Reshaping a nanobody against an Elusimicrobiota protein

Target: MFRVEVKCPRCGKSLMDKKHLIDGKPSIAVKLTYAGKNAMLYLSSIYGSYSVRTDLNIPKSKIAGFRCPHCDADLKSTRKCDICNAQMVAFDLKEGGQVQICSRRGCKKHIVEFENPQTELEAFYKSYIKAYGE

Starting nanobody: QVQLQESGGGVVGPGGSLRLACAFSGRDISDFLMAWFRQTPGEERDFVAAINALSRKTSYGDFVEGRFTITRDNAKNTVNLQMNFLKPEDTADYYCAALDLSSSSLGELYWGQGTQVTVSS

The two are predicted to dock like this:
Amino acid sequence: MFRVEVKCPRCGKSLMDKKHLIDGKPSIAVKLTYAGKNAMLYLSSIYGSYSVRTDLNIPKSKIAGFRCPHCDADLKSTRKCDICNAQMVAFDLKEGGQVQICSRRGCKKHIVEFENPQTELEAFYKSYIKAYGE
Amino acid sequence: QVQLQESGGGVVGPGGSLRLACAFSGRDISDFLMAWFRQTPGEERDFVAAINALSRKTSYGDFVEGRFTITRDNAKNTVNLQMNFLKPEDTADYYCAALDLSSSSLGELYWGQGTQVTVSS
């Protein structure tokens, strides 16, 4: 289980919020929109956690809008979720790479990608590579 | 269930070219970091090339020296390795590998059965 720090893909400003903790860590803060209403959404920065806090009630299975709180850019990407066909929402990793989450309420799809593919392979696979590499 | 099937291996002379293909099935390849490894009997698998899923950035093992190119076609669920200027030391079993980047199976690695490349003088 690892923690991510993210920034807006458009304006580059940090999306981390030290004033709102989720799972005991600074949250990822974005503007959530639905049915003409908006509120802040605070997501856990722990990859694989689904802990969130928001004052906007979105019915299960409905698609929400996600916007940068700093520049108001639409954070949805062109990628579709392979589970539920909603657009994915993209954040840039501070160290390079990207995290994407599904825009549909209740869908648990996440993807993480490091900038260097060999580095990512080694990061997730060090013990397995060691076993095969004898 | 993810499955990988390599093809395109064979015998060529030094300086020759081969194009390996990896057919990916069971899931959408767009969730996966794709890679090629190679192995000779009695040795550990050597990293050949990798291409990530979202930004399509690539990395190559030092021994490649600009001779190989990894590409992916997410619409066809395939990954290719174009190998040029082949040398006898490139003789090995070549394996396609897929690393799951999604939250459902993050870090799970899948392997194909391999395809033999032989570069004979």

The target, possibly one domain of a larger chain, is a methionyl/leucyl tRNA synthetase domain-containing protein from unclassified Elusimicrobiota. The site spans its H110–F114 strand, the helix from P117 to Y125, and loops carrying Y47, R79, D82 and K109. Nanobody numbering is sequential, and every replacement is in the nanobody. All structures and binding outcomes here are computed, not measured. Each variant is built on and compared with the current lead, initially the starting sequence.

Q: L33 in CDR1 rests on target P117 and E120; in CDR2, I51 grazes P117 and S59 meets P117 and Q118. Is L33F+I51L+S59D expected to enhance or reduce affinity?

A: It is expected to reduce it sharply. No reliable binding arrangement emerges, so no single replacement can be blamed.

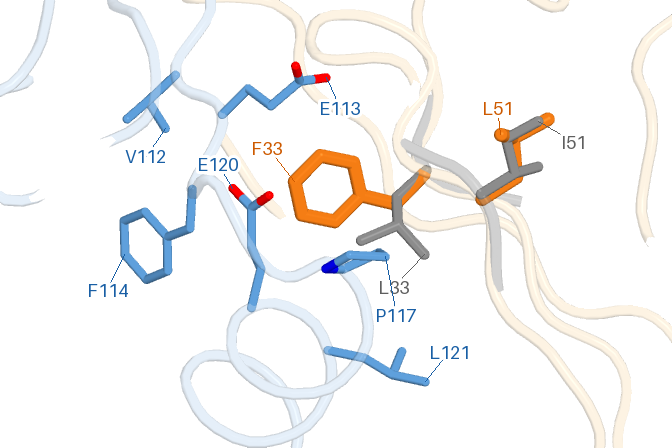
L33F and I51L laid onto the earlier pose near target P117, E120 and L121, with old side chains gray, new ones orange and target residues blue. These views use one predicted model apiece and draw its polar contacts as dashes; the text goes by what most predictions agree on, which may be fewer bonds.

Q: N52 touches target E113 and P117 and hydrogen-bonds to the backbone of F114 and E115. Would N52G lose grip?

A: No, its predicted grip stays about the same, and the lead stands. Glycine gives up those bonds, suggesting they add little net benefit.

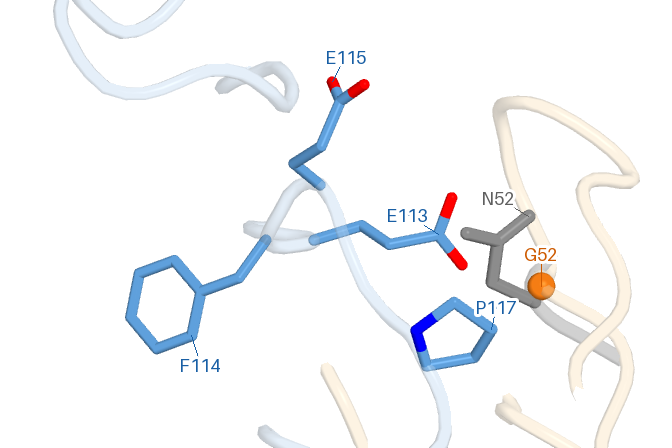
N52G beside target E113, F114, E115 and P117.

Q: L54 lies against target R79, Q100 and E113, its backbone bonding to E113. Assume L54K is introduced. Is binding predicted to drop?

A: Yes, steeply, and the complex cannot be modelled with confidence. Lysine may bring positive charge too near target R79 while sacrificing leucine's nonpolar fit.

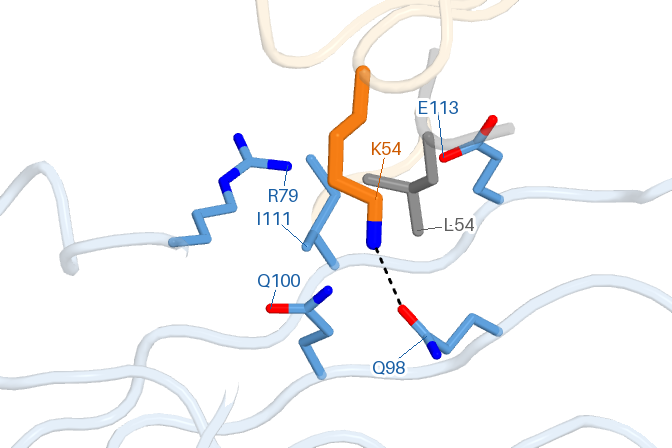
L54K among target R79, Q98, Q100, I111 and E113.

Q: D31 forms salt bridges with target R79 and K109 but sits near acidic D82. In CDR3, L101 meets target V112, E113 and E120, and L106 touches Y47. Does D31Y+L101E+L106F reduce predicted affinity?

A: No, it raises it, and this becomes the current lead. Y31 covers target D82, K109 and I111 and bonds to D82's backbone. F106 reaches target F2, Y47, V112 and F124. E101 keeps a backbone bond to target V112 but sits near the like charges of E113 and E120. The added aromatic contact may outweigh that repulsion, though the effects cannot be separated.

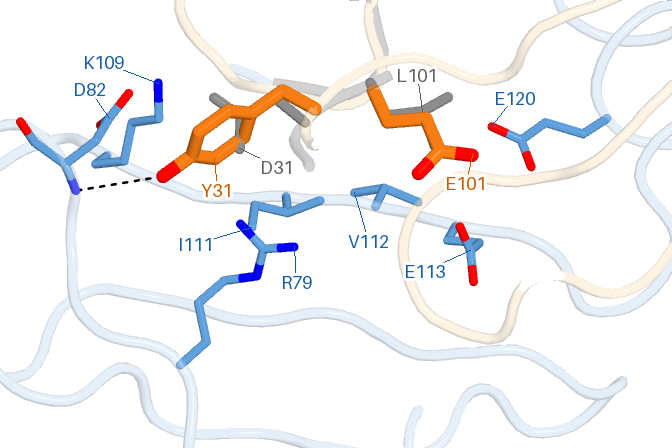
L101E and D31Y with target R79, D82, K109, I111, E113 and E120.

Q: D28 sits near target D82, and N52 still bonds to the backbone of target F114 and E115. Is D28N+N52G expected to help or hurt affinity?

A: It is expected to help, and both replacements carry forward. N28 settles against target D82, while G52 makes little contact. Since N52G was neutral earlier, relief of charge repulsion is the likelier cause, although the background has changed.

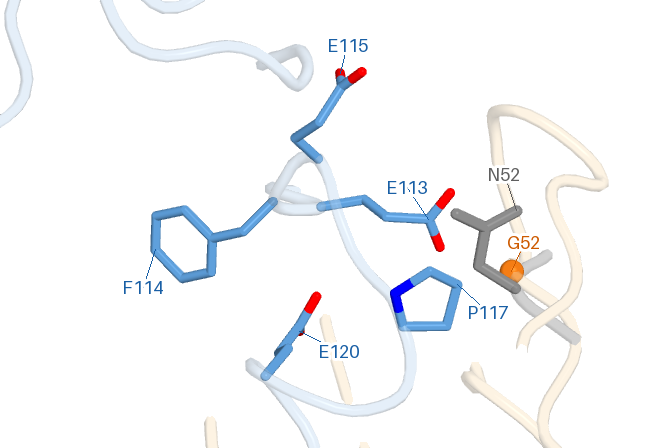
N52G near target E113, F114, E115, P117 and E120.

Q: Y31 spans target R79, D82, K109 and I111. S59 hydrogen-bonds to target N116 and Q118, and E101 lies near E113 and E120. Would Y31H+S59T+E101R lose grip?

A: Yes, its modelled grip loosens greatly. R101 gains a salt bridge to target E120 and H31 bonds to D82, but T59 loses serine's hydrogen bonds. That loss may matter, though all three replacements are suspects.

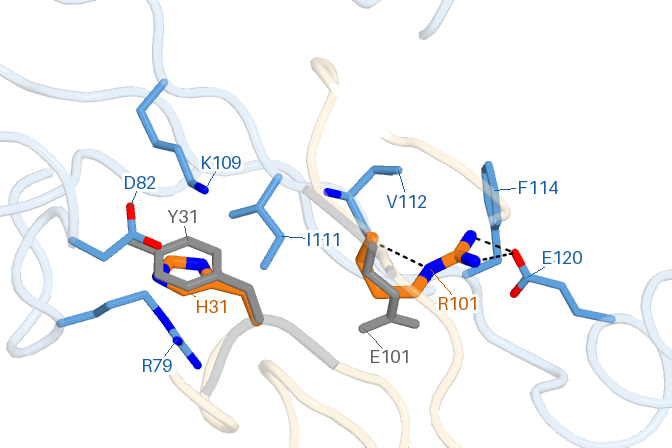
E101R and Y31H with target D82, K109, I111, V112 and E120.

Q: S55 hydrogen-bonds to target E113 through both side chain and backbone. With S55L, is binding predicted to drop?

A: No, it is predicted to rise, giving a new lead. L55 keeps the backbone bond and reaches target G97 and Q98. Covering that surface seems worth more than the hydroxyl's bond.

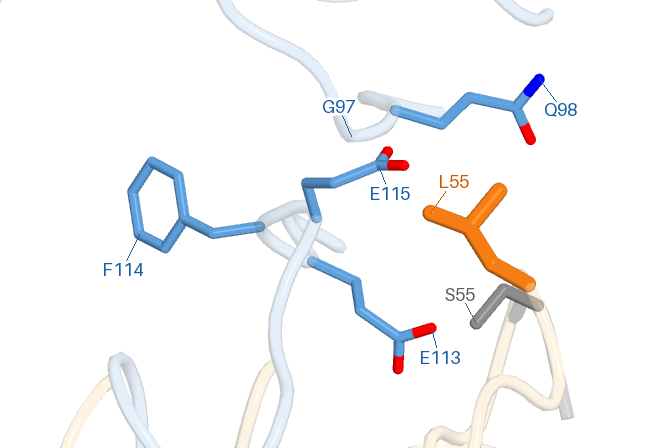
S55L beside target G97, Q98 and E113.

Q: Y31 bonds to target D82's backbone, L55 touches target G97 and Q98, and L109 lies against target Y125 and Y128. Does Y31F+L55F+L109Y reduce computed affinity?

A: Yes, considerably. F31 loses the hydrogen bond, while F55 adds contact with target E113 and Y109 with L121 and F124. The missing hydroxyl or extra bulk could be responsible; more contact does not guarantee a better fit.

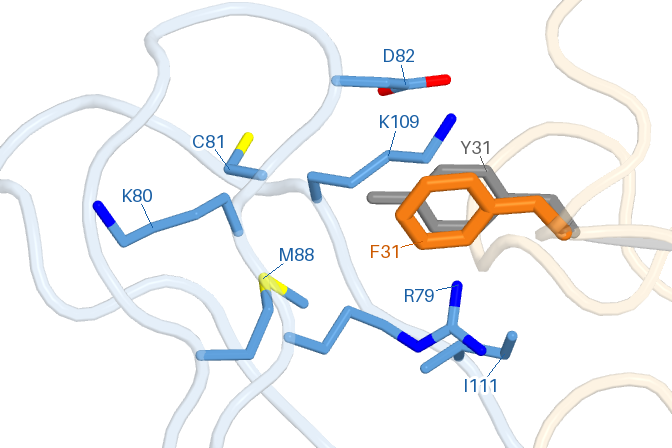
Y31F with target R79, D82, K109 and I111.

Q: Y31's ring covers target D82, K109 and I111. Is Y31S expected to enhance or reduce affinity?

A: It is expected to reduce it. S31 hydrogen-bonds to target D82 and K109 but no longer reaches I111. This lone replacement suggests that small polar contacts cannot make up for the ring.

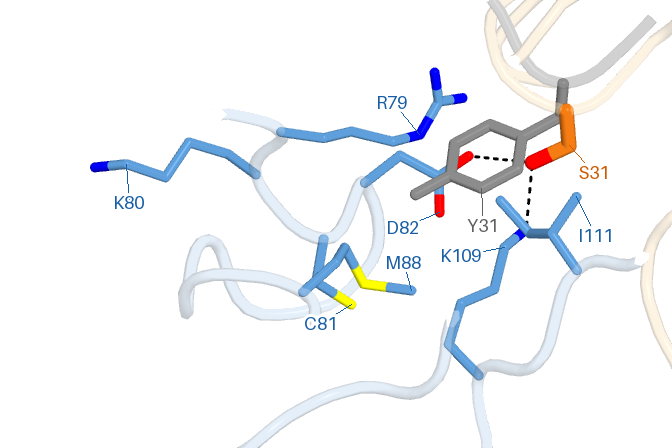
Y31S near target D82, K109 and I111.

Q: S102 only brushes target Y47 and K109–I111, while S104 and S105 have no lasting partners. Would S102G+S104D+S105N lose grip?

A: No, its predicted grip tightens, and it becomes the current lead. D104 forms a salt bridge with target K109, while G102 stays peripheral and N105 unpaired. The charge pair is a plausible cause, though glycine may also ease the loop's turn.

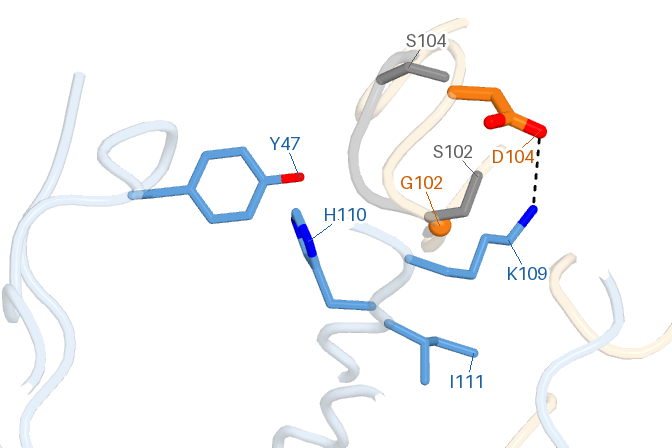
S102G and S104D with target Y47, K109, H110 and I111.

Q: G107 makes only faint contact with target F124. Assume G107D is introduced. Is binding predicted to fall?

A: Yes, a long way. D107 gains no partner, and nanobody S103 loses its hydrogen bonds and contact with target H110. A side chain here probably shifts CDR3, which may need glycine's flexibility.

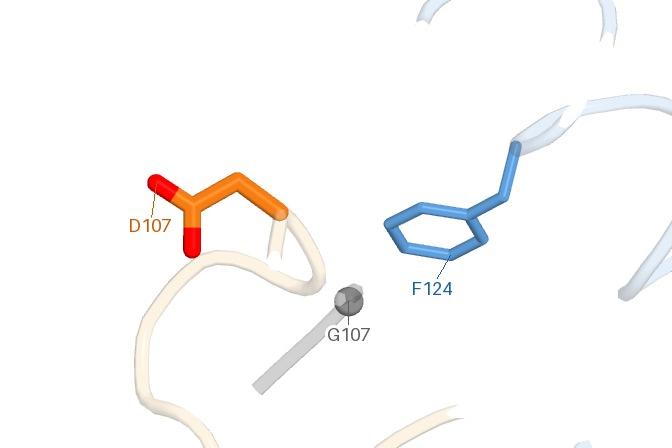
G107D beside target F124.

Q: L54 now touches target R79, Q98, Q100, I111 and E113, and K57 forms a salt bridge with target E115. Does L54K+K57Y reduce predicted affinity?

A: Yes, severely, leaving no dependable model of the complex. L54K did the same alone, so the effect of K57Y is unknown.

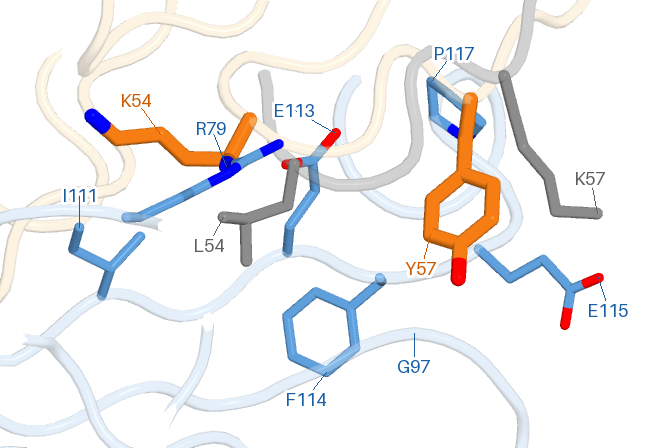
L54K and K57Y with target R79, I111, E113, E115 and P117.

Q: Y31 meets target D82, K109 and I111, E101 meets I111–E113 and E120, and G107 skims F124. Is Y31W+E101R+G107F expected to strengthen or weaken binding?

A: It is expected to weaken it greatly. W31 extends to target C81 and M88, R101 pairs with E120, and F107 meets F124. However, nanobody N28 and S30 lose hydrogen bonds to target D82 and R79, hinting that the added bulk displaces CDR1.

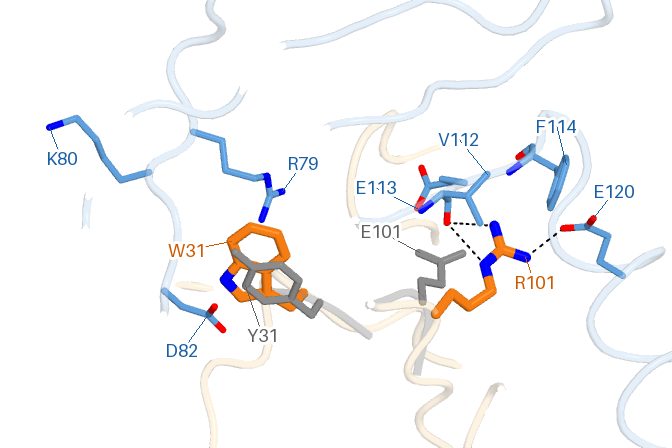
Y31W and E101R with target R79, D82, V112, E113 and E120.

Q: L54 sits between target R79 and E113, L99 contacts target E120, L121 and F124, and G102 lightly touches Y47, H110 and I111. Would L54R+L99M+G102W lose grip?

A: Yes, its predicted grip is far looser, with no trustworthy placement. Another positive charge at 54 fits the lysine results, but the other replacements may contribute.

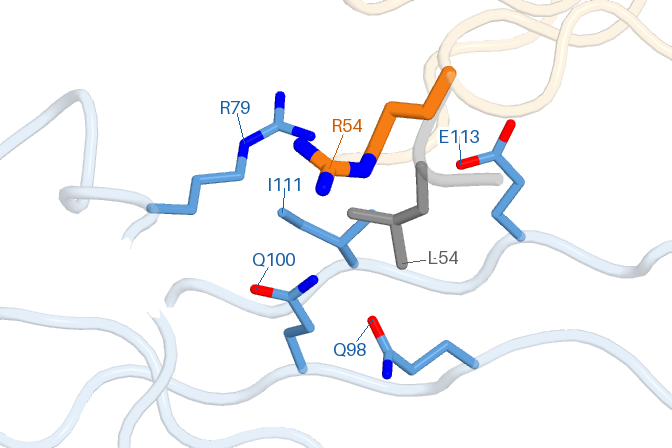
L54R among target R79, Q98, Q100, I111 and E113.

Q: L33 rests on target P117, E120 and L121, and E101 lies against I111, E113 and E120. With L33K+E101A, is binding predicted to drop?

A: Yes, heavily. K33 forms a salt bridge with target E120 but leaves P117, and A101 keeps the V112 backbone bond while losing contact with both glutamates. Burying lysine may cost more than the bridge repays, though neither replacement is isolated.

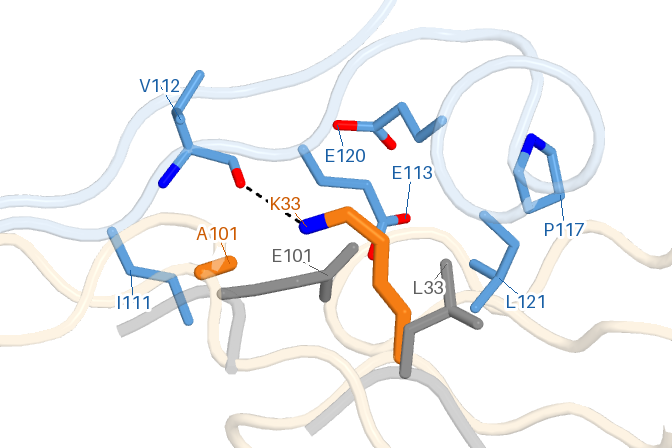
E101A and L33K with target I111, V112, E113, P117, E120 and L121.

The best design carries D28N+D31Y+N52G+S55L+L101E+S102G+S104D+S105N+L106F. It is predicted to bind far better than the start, with a confidently modelled interface.

Final nanobody: QVQLQESGGGVVGPGGSLRLACAFSGRNISYFLMAWFRQTPGEERDFVAAIGALLRKTSYGDFVEGRFTITRDNAKNTVNLQMNFLKPEDTADYYCAALDEGSDNFGELYWGQGTQVTVSS

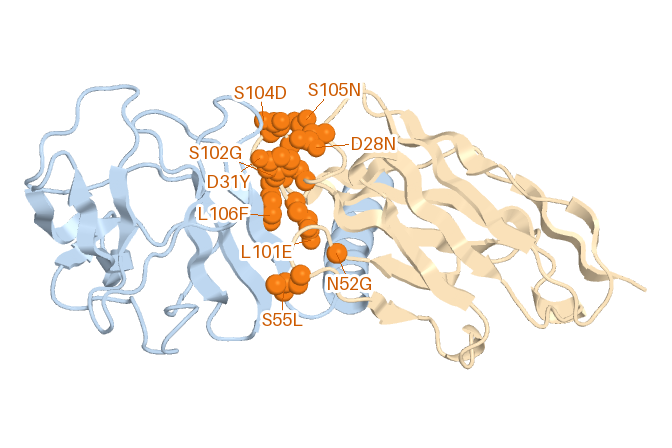
The final complex, with the target pale blue, the nanobody pale orange and side chains differing from the start as orange spheres.

The predictions favor a binder that holds the target's H110–E113 stretch through backbone hydrogen bonds from positions 53–55, 101 and 103. Nonpolar L33, F37, F47, L99, L109 and W111 cover the target helix. The best-supported choices are tyrosine at 31, leucine at 54 and 55, and glycine at 107. With less certainty, the predictions favor neutral N28 beside target D82, S59 bonding to N116 and Q118, acidic D104 opposite K109, and aromatic F106 against F2, Y47, V112 and F124.

They argue against positive charge at 54, shrinking 31 to serine and putting a side chain on 107. Target E120 looks like an inviting partner, but every variant that pairs it with a new lysine or arginine is predicted to bind far worse, although each also carries other replacements.